Mutating a minibinder against a Planctomycetales PPPDE domain-containing protein

Target, the PPPDE domain-containing protein from a Planctomycetales bacterium: MSKVDIRRDPLGPIDYYVVICARESEPWGTGHTFVVWVQQDKQTGQIQSQGFGFYPEIEKVIIRLFTGDGAVRDESTKAASIKPSLLTHRLIVRVDRDQFENGLKVKDGWVGSGVDYHLLNRNCTHFGHAIMTAIQLNAPPPEFGERPATYLSRLMNLNLGRTDASNEQLPATFVNGRR

Starting minibinder, 69 residues: MIHVIVKQLSDDSFDVYVKHADDDGPLLSRRFSLEDLQDALDETKEVRDNDGIDIEVFFFDENGDEVPQ

Modelled complex:
Amino acid sequence: MSKVDIRRDPLGPIDYYVVICARESEPWGTGHTFVVWVQQDKQTGQIQSQGFGFYPEIEKVIIRLFTGDGAVRDESTKAASIKPSLLTHRLIVRVDRDQFENGLKVKDGWVGSGVDYHLLNRNCTHFGHAIMTAIQLNAPPPEFGERPATYLSRLMNLNLGRTDASNEQLPATFVNGRR
Amino acid sequence: MIHVIVKQLSDDSFDVYVKHADDDGPLLSRRFSLEDLQDALDETKEVRDNDGIDIEVFFFDENGDEVPQ
Repeated sequence: MSKVDIRRDPLGPIDYYVVICARESEPWGTGHTFVVWVQQDKQTGQIQSQGFGFYPEIEKVIIRLFTGDGAVRDESTKAASIKPSLLTHRLIVRVDRDQFENGLKVKDGWVGSGVDYHLLNRNCTHFGHAIMTAIQLNAPPPEFGERPATYLSRLMNLNLGRTDASNEQLPATFVNGRR
Repeated sequence: MIHVIVKQLSDDSFDVYVKHADDDGPLLSRRFSLEDLQDALDETKEVRDNDGIDIEVFFFDENGDEVPQ
């Protein structure tokens, strides 16, 4: 499990994390990059998390392979139903509040029917990359046609020397607020 | 270069994979009926022609033999 700490202002009562994840394609689906925002109150220990991914809206009248209207979807329910063996790549980024909020602003900007989906150049991995840029992680853009798992491996390798100095363990489940 | 690989499973069932030519695994795996496959391939042509993306389509029959287009 790869961890990195990029906080510029680490003080305050809440620990913040942004976690970029990839899962492999199932036989009847698309491999996915998605992002989980996690916060933990230092005094109470309460953990809150919410995950989002970017997907095409698929019309049943006319089938499309590459393009569609884009939608940001809650990954919490989907992540809970995914086999752990399919969630193979995860980079945990410890961030400060401003970085955390900047990532959420970018996610909010992708919400709505005005953001087009394209399998090759504007997909779930581009969504993840936009968020990684917003939180100021060293994150190159996805290469043309790059798979989510391949991108995650490249991103994790690029950040290997920036491991979290803390031995603190994160919760096993990031996509819901339950303990 | 993007490859679209179509594998026929039966008369009305096809697996379709979209991948980068240099990559081991697909960006997308879908299963289509014959009717839905035609829609998907029509779009593939539009993406290739209109977006200027290098795409090659390959067909394989039920025995795994490549079928010329």

The site consists mostly of target loops, with hydrophobic side chains at Ile63, Leu65, Phe66, Leu119, Leu120 and Phe144. The binder covers these with its strands and first helix, while its Glu43 hydrogen-bonds to the target backbone from Leu65 to Thr67. All structures and binding outcomes here are computed, not measured. Each trial mutates the best design so far, called the parent.

Trial 1, Leu27→Gln + Glu46→Asp, is a large predicted loss. The variant has no reliable placement on the target. In the parent, Leu27 on the third strand rests against target Gly145 and Arg147, whereas helical Glu46 only grazes target Arg64. Losing the leucine's nonpolar surface is a plausible cause, though aspartate also suits helices poorly.

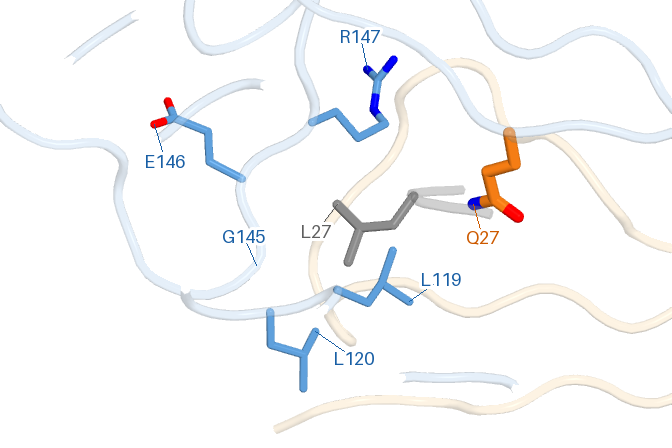
Leu27→Gln laid onto the parent's pose near target Leu119, Gly145 and Arg147, with the old side chain gray, the new one orange and target residues blue. Throughout, dashed lines are the polar contacts of just the one model drawn; the text goes by what most predictions agree on, which may be fewer bonds.

Trial 2, Leu28→Met + Glu46→Trp, is predicted to bind worse. Methionine on the third strand keeps the leucine's contacts with target Leu65 and Leu119 but drops Thr30, and Trp46 finds no consistent partner. Binder His20 gains a hydrogen bond to the target Gly145 backbone, but Asp23 and Leu27 stop packing against target Arg147, which may outweigh it.

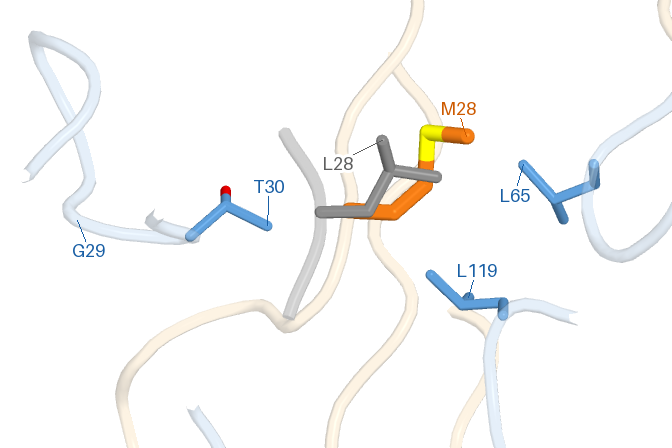
Leu28→Met beside target Thr30, Leu65 and Leu119.

Trial 3, His20→Arg + Leu28→Glu, is a predicted gain and becomes the parent. His20, on the second strand, hardly reached the target; the longer arginine donates a hydrogen bond to the backbone of target Phe144 and lies against Gly145. Glu28 keeps only the contact with target Leu119, and binder Arg30 now bonds to the target Arg64 backbone. The new hydrogen bonds may more than repay the lost packing, but neither mutation is tested alone.

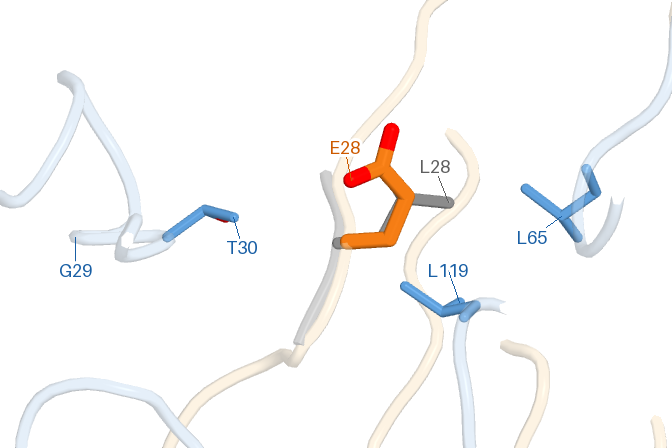
Leu28→Glu beside target Thr30, Leu65 and Leu119.

Trial 4, Ile2→Tyr + Asp39→Leu, gives much lower predicted affinity. No dependable binding mode emerges. Ile2, on the first strand, sat against target Leu120 and Phe144, where tyrosine may be too bulky. Asp39, in the helix, hydrogen-bonded to the backbone of target Ile63, which a leucine side chain cannot do.

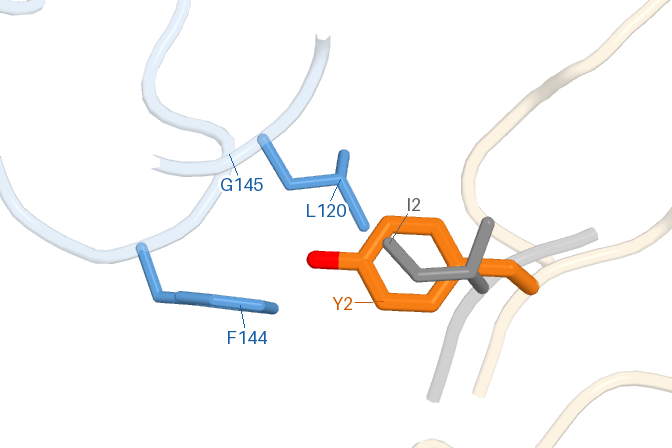
Ile2→Tyr near target Leu120, Phe144 and Gly145.

Trial 5, Glu28→Leu + Glu46→Gln, is predicted to be neutral, and the parent stays. Leucine recovers target Thr30 and Leu65, and binder Ser29 regains a backbone hydrogen bond with target Gly29. Meanwhile target Arg64 loses its salt bridges to binder Glu46 and Glu43 and its bond to Arg30. Better packing and poorer polar pairing appear to cancel.

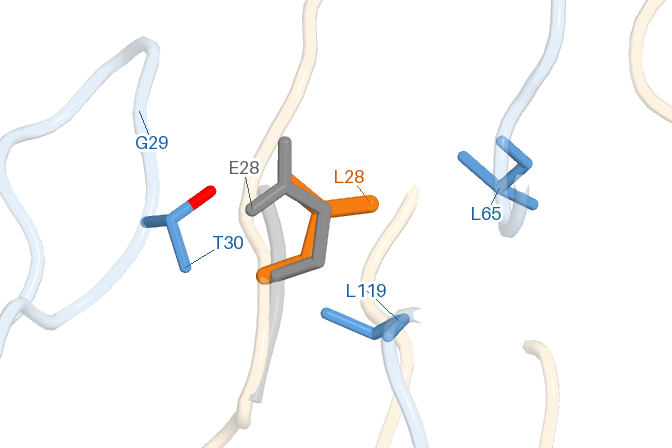
Glu28→Leu beside target Thr30, Leu65 and Leu119.

Trial 6, Arg30→Val + Asp39→Met, is predicted to be strongly deleterious. The model cannot place the variant with confidence. Arg30, on the third strand, and Asp39 bonded to the backbone of target Arg64 and Ile63, respectively. Neither replacement has a comparable polar group, so this loop probably loses two anchors together.

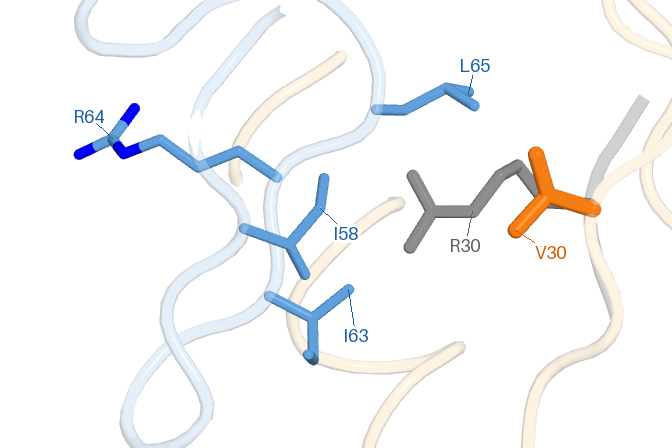
Arg30→Val laid onto the parent's pose near target Ile63, Arg64 and Leu65.

Trial 7, Arg20→Thr + Gly25→Thr, is inferior by the score. Thr20 still touches target Gly145 but loses the hydrogen bond to the Phe144 backbone, presumably for lack of reach. Thr25 adds packing against target Arg147, though replacing glycine may strain the binder's loop. Binder Asp39 also stops packing on target Ile63.

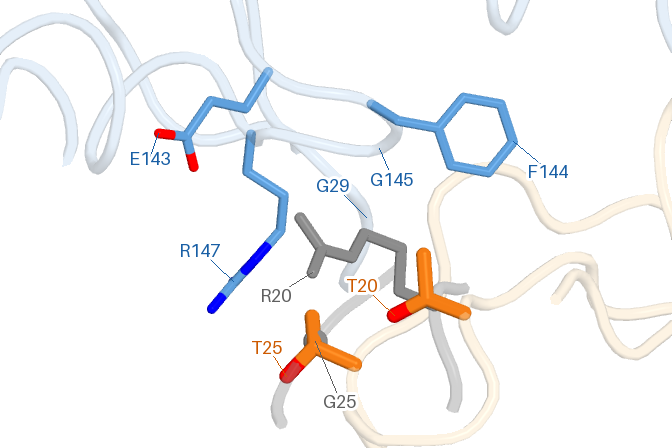
Arg20→Thr + Gly25→Thr near target Phe144, Gly145 and Arg147.

Trial 8, Leu27→Glu + Glu43→Gln, is predicted to bind far worse. The position of the binder becomes uncertain. Leu27 lay against target Leu119, Gly145 and Arg147, a spot where a charge may be costly to bury. Glu43 paired with target Arg64 and bonded to Thr67 and the backbone of Leu65, Phe66 and Thr67. Glutamine has a similar shape, but it is uncharged and trades one acceptor oxygen for a donor, likely a poorer match for backbone NH groups.

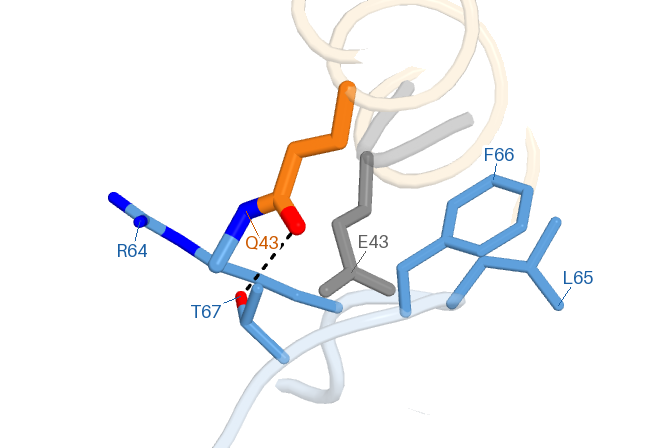
Glu43→Gln near target Arg64, Leu65, Phe66 and Thr67.

Trial 9, Asp15→Tyr + Val47→Ile, lowers predicted affinity. Tyr15, on the second strand, packs against target Trp28, which aspartate only brushed, and binder Arg20 gains a salt bridge to target Glu143. In the helix, Ile47 meets target Phe66 as valine did, but binder Ile55 loses that ring. The extra methyl group may crowd this cluster, although the contacts do not clearly explain the loss.

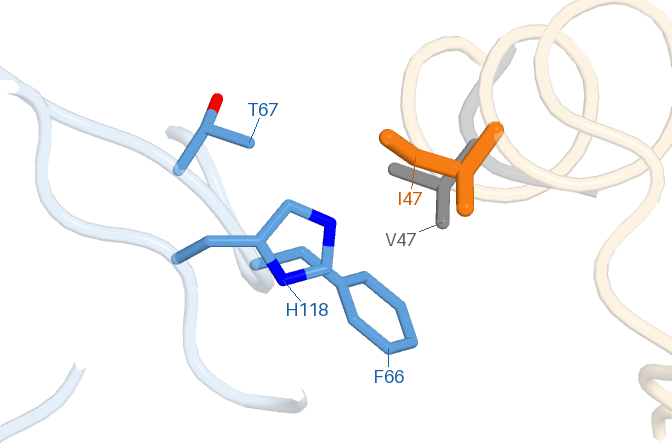
Val47→Ile beside target Phe66, Thr67 and His118.

Trial 10, Val18→Trp + Glu43→Tyr, produces a large predicted loss. The binder adopts a different pose, in which neither new residue holds a lasting contact. Val18, on the second strand, fitted among target Leu65, Phe66 and Leu119, where there is probably no room for tryptophan. Tyrosine is also unlikely to reproduce the hydrogen bonds of the Glu43 carboxylate.

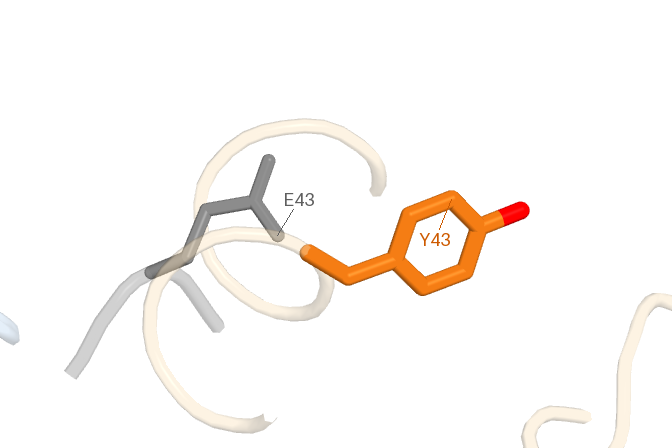
Glu43→Tyr with the parent laid onto the variant's pose, where no target residue is near enough to draw.

Trial 11, Ser29→Ala + Asp51→Glu, is predicted to be beneficial, and both mutations are carried forward. Each keeps its partner: Ala29 on the third strand touches target Trp28, and Glu51 in the helix hydrogen-bonds to target His118. Nearby, binder Tyr17 gains contact with target Trp28 and Pro26 with target Thr30. Alanine may sit more comfortably against the indole, and glutamate generally suits a helix better than aspartate, but their shares cannot be separated.

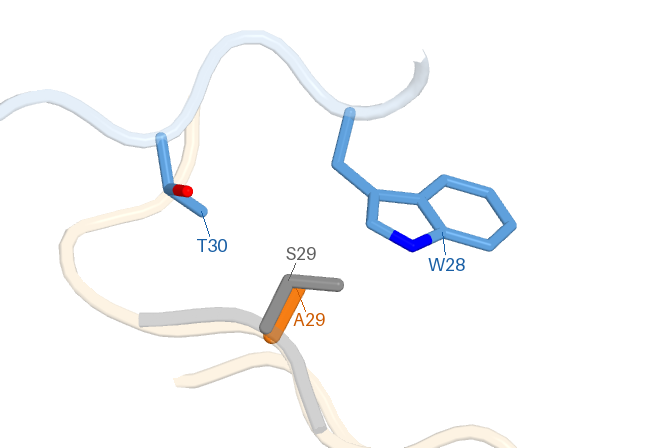
Ser29→Ala beside target Trp28 and Thr30.

Trial 12, Asp39→Ile + Glu43→Asp, is predicted to bind worse than the new parent. Ile39 gives up the bond to the target Ile63 backbone and only skims the loop, and binder Asp36 loses Ile63 too. Asp43 keeps the glutamate's hydrogen bonds but no longer packs on target Leu65. The retained carboxylate may explain why the loss is milder than in the earlier trials at position 43.

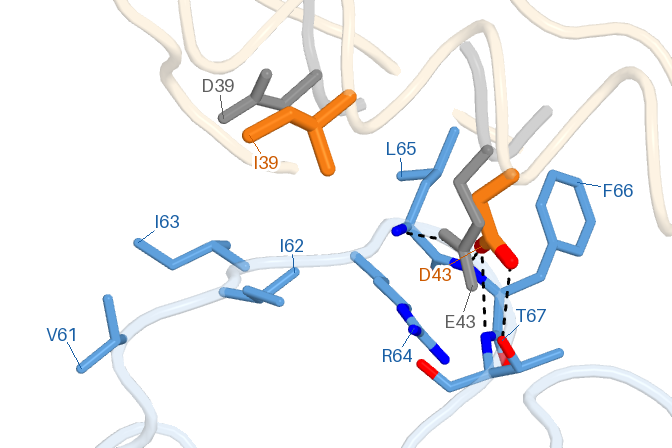
Asp39→Ile + Glu43→Asp along target residues Val61 to Thr67.

Trial 13, Pro26→Phe + Asp36→Gly, leaves predicted affinity about the same and is not kept. Pro26, in a loop, touched target Thr30, and Asp36, in the helix, touched target Ile63. Both replacements make only glancing contact, which suggests that these peripheral interactions contribute little.

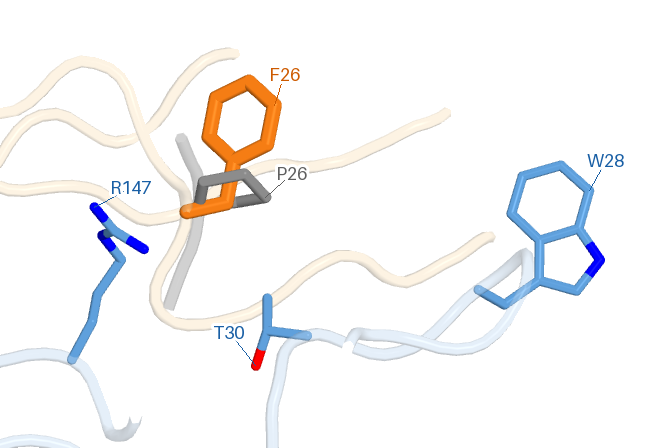
Pro26→Phe near target Trp28, Thr30 and Arg147.

Trial 14, Leu27→Met + Ile53→Val, is far inferior by the score. Met27 loses the leucine's packing on target Gly145 and scarcely reaches Arg147. In the loop after the helix, the smaller Val53 keeps target Phe144 but loses Leu120. Binder Tyr17, Pro26 and Ala29 also part from target Trp28 and Thr30, so this whole edge seems to loosen, even though both mutations are hydrophobic.

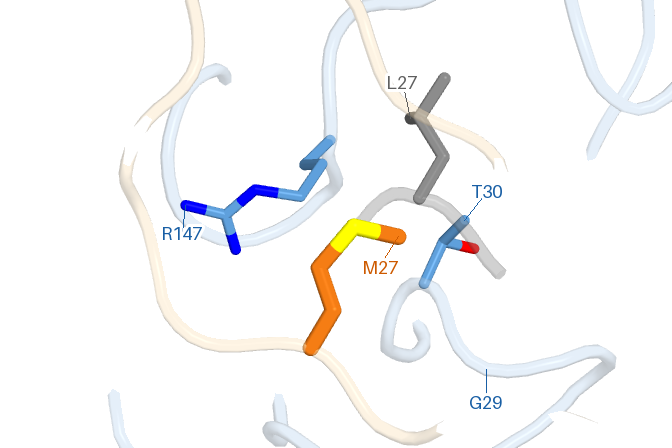
Leu27→Met near target Gly29, Thr30 and Arg147, with the parent laid onto the variant's pose.

Trial 15, Glu43→Leu + Val47→Leu, is predicted to be highly deleterious. No trustworthy complex results. Leu43 cannot accept the hydrogen bonds that glutamate made along target Leu65 to Thr67, probably leaving those backbone groups unsatisfied. Leu47 adds bulk where valine already met target Phe66.

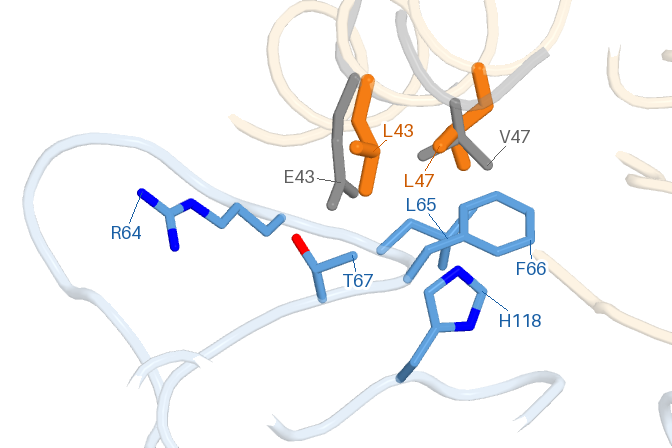
Glu43→Leu + Val47→Leu laid onto the parent's pose near target Arg64 to Thr67 and His118.

Trial 16, Asp15→Asn + Glu28→Arg, is a predicted loss. Asn15 drops the contact that aspartate makes with target Trp28 in this parent. Arg28 keeps target Leu119 and adds a hydrogen bond to the Leu65 backbone. The contacts give no clear cause, although both mutations make the binder more positive at a site containing target Arg64 and Arg147.

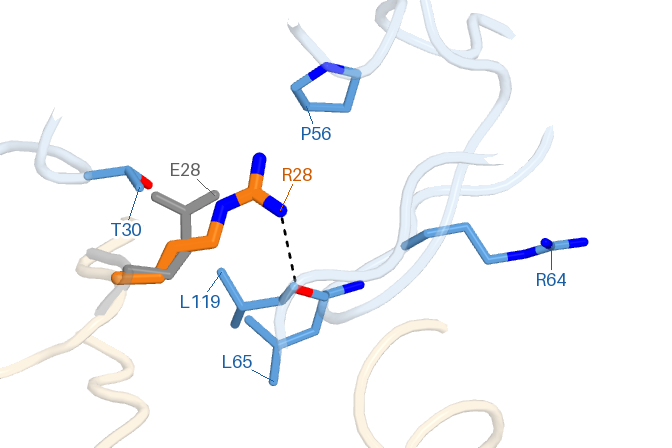
Glu28→Arg near target Arg64, Leu65 and Leu119.

Trial 17, Glu28→Arg + Ile53→Glu, sharply lowers predicted affinity. Arg28 again bonds to the target Leu65 backbone, and binder Glu51 gains a bond to target Asn121. However, Glu53 loses target Leu120 and brings a charge up against Phe144, whose backbone bond to binder Arg20 disappears. Since the previous trial shares Arg28 and fares less badly, the charge on this hydrophobic patch is the likelier source of the extra loss.

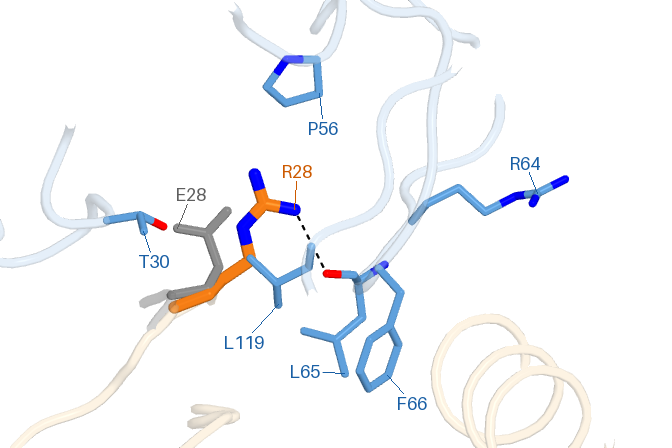
Glu28→Arg near target Arg64, Leu65, Phe66 and Leu119.

Trial 18, Glu28→Tyr + Ile53→Val, is predicted to bind worse. Tyr28 touches target Leu65 as well as Leu119, but Val53 again misses target Leu120, and binder Arg20 loses its bond to the Phe144 backbone. Trial 14 also carried Val53 and fell further, hinting that Met27 did additional harm there.

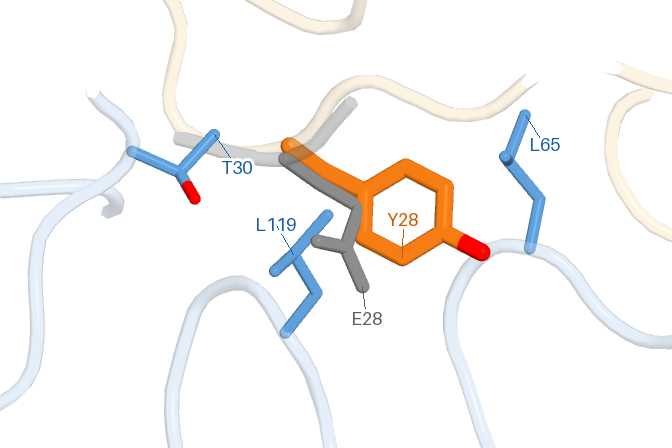
Glu28→Tyr beside target Thr30, Leu65 and Leu119.

The best design is that of trial 11, carrying His20→Arg + Leu28→Glu + Ser29→Ala + Asp51→Glu. It is predicted to bind far better than the start, and its interface is modelled with confidence.

Final sequence: MIHVIVKQLSDDSFDVYVKRADDDGPLEARRFSLEDLQDALDETKEVRDNEGIDIEVFFFDENGDEVPQ

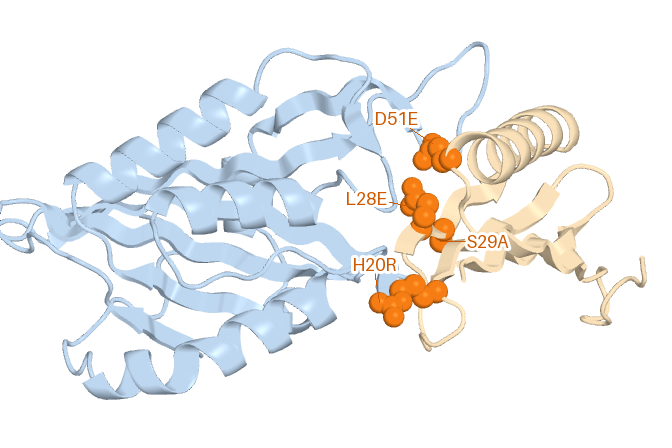
The final complex, with the target pale blue, the binder pale orange and side chains that differ from the start as orange spheres.

Because mutations come in pairs, preferences at single positions are inferences. The predictions favor a closely fitted hydrophobic center. Binder Val4, Val16, Val18, Phe32, Val47 and Ile55 together cover target Leu65 and Phe66, Ile2 and Ile53 cover target Leu120 and Phe144, and Leu27 rests on target Gly145 and Arg147. Variants with larger residues at 2, 18 or 47, a smaller or charged one at 53, or any tested replacement of Leu27 all score lower.

Around that center, the predictions favor polar side chains that reach the target's exposed loop backbone: Glu43 for Leu65 to Thr67, Asp39 for Ile63, Arg30 for Arg64 and Arg20 for Phe144. The final design also sets Ala29 against target Trp28 and bonds Glu51 to target His118. Binder positions 26 and 36 look tolerant, and position 28 can hold glutamate or leucine. The changes to avoid are replacing the backbone-binding groups, especially the carboxylates at 39 and 43, with hydrophobic ones, and adding a peripheral contact at the expense of central packing.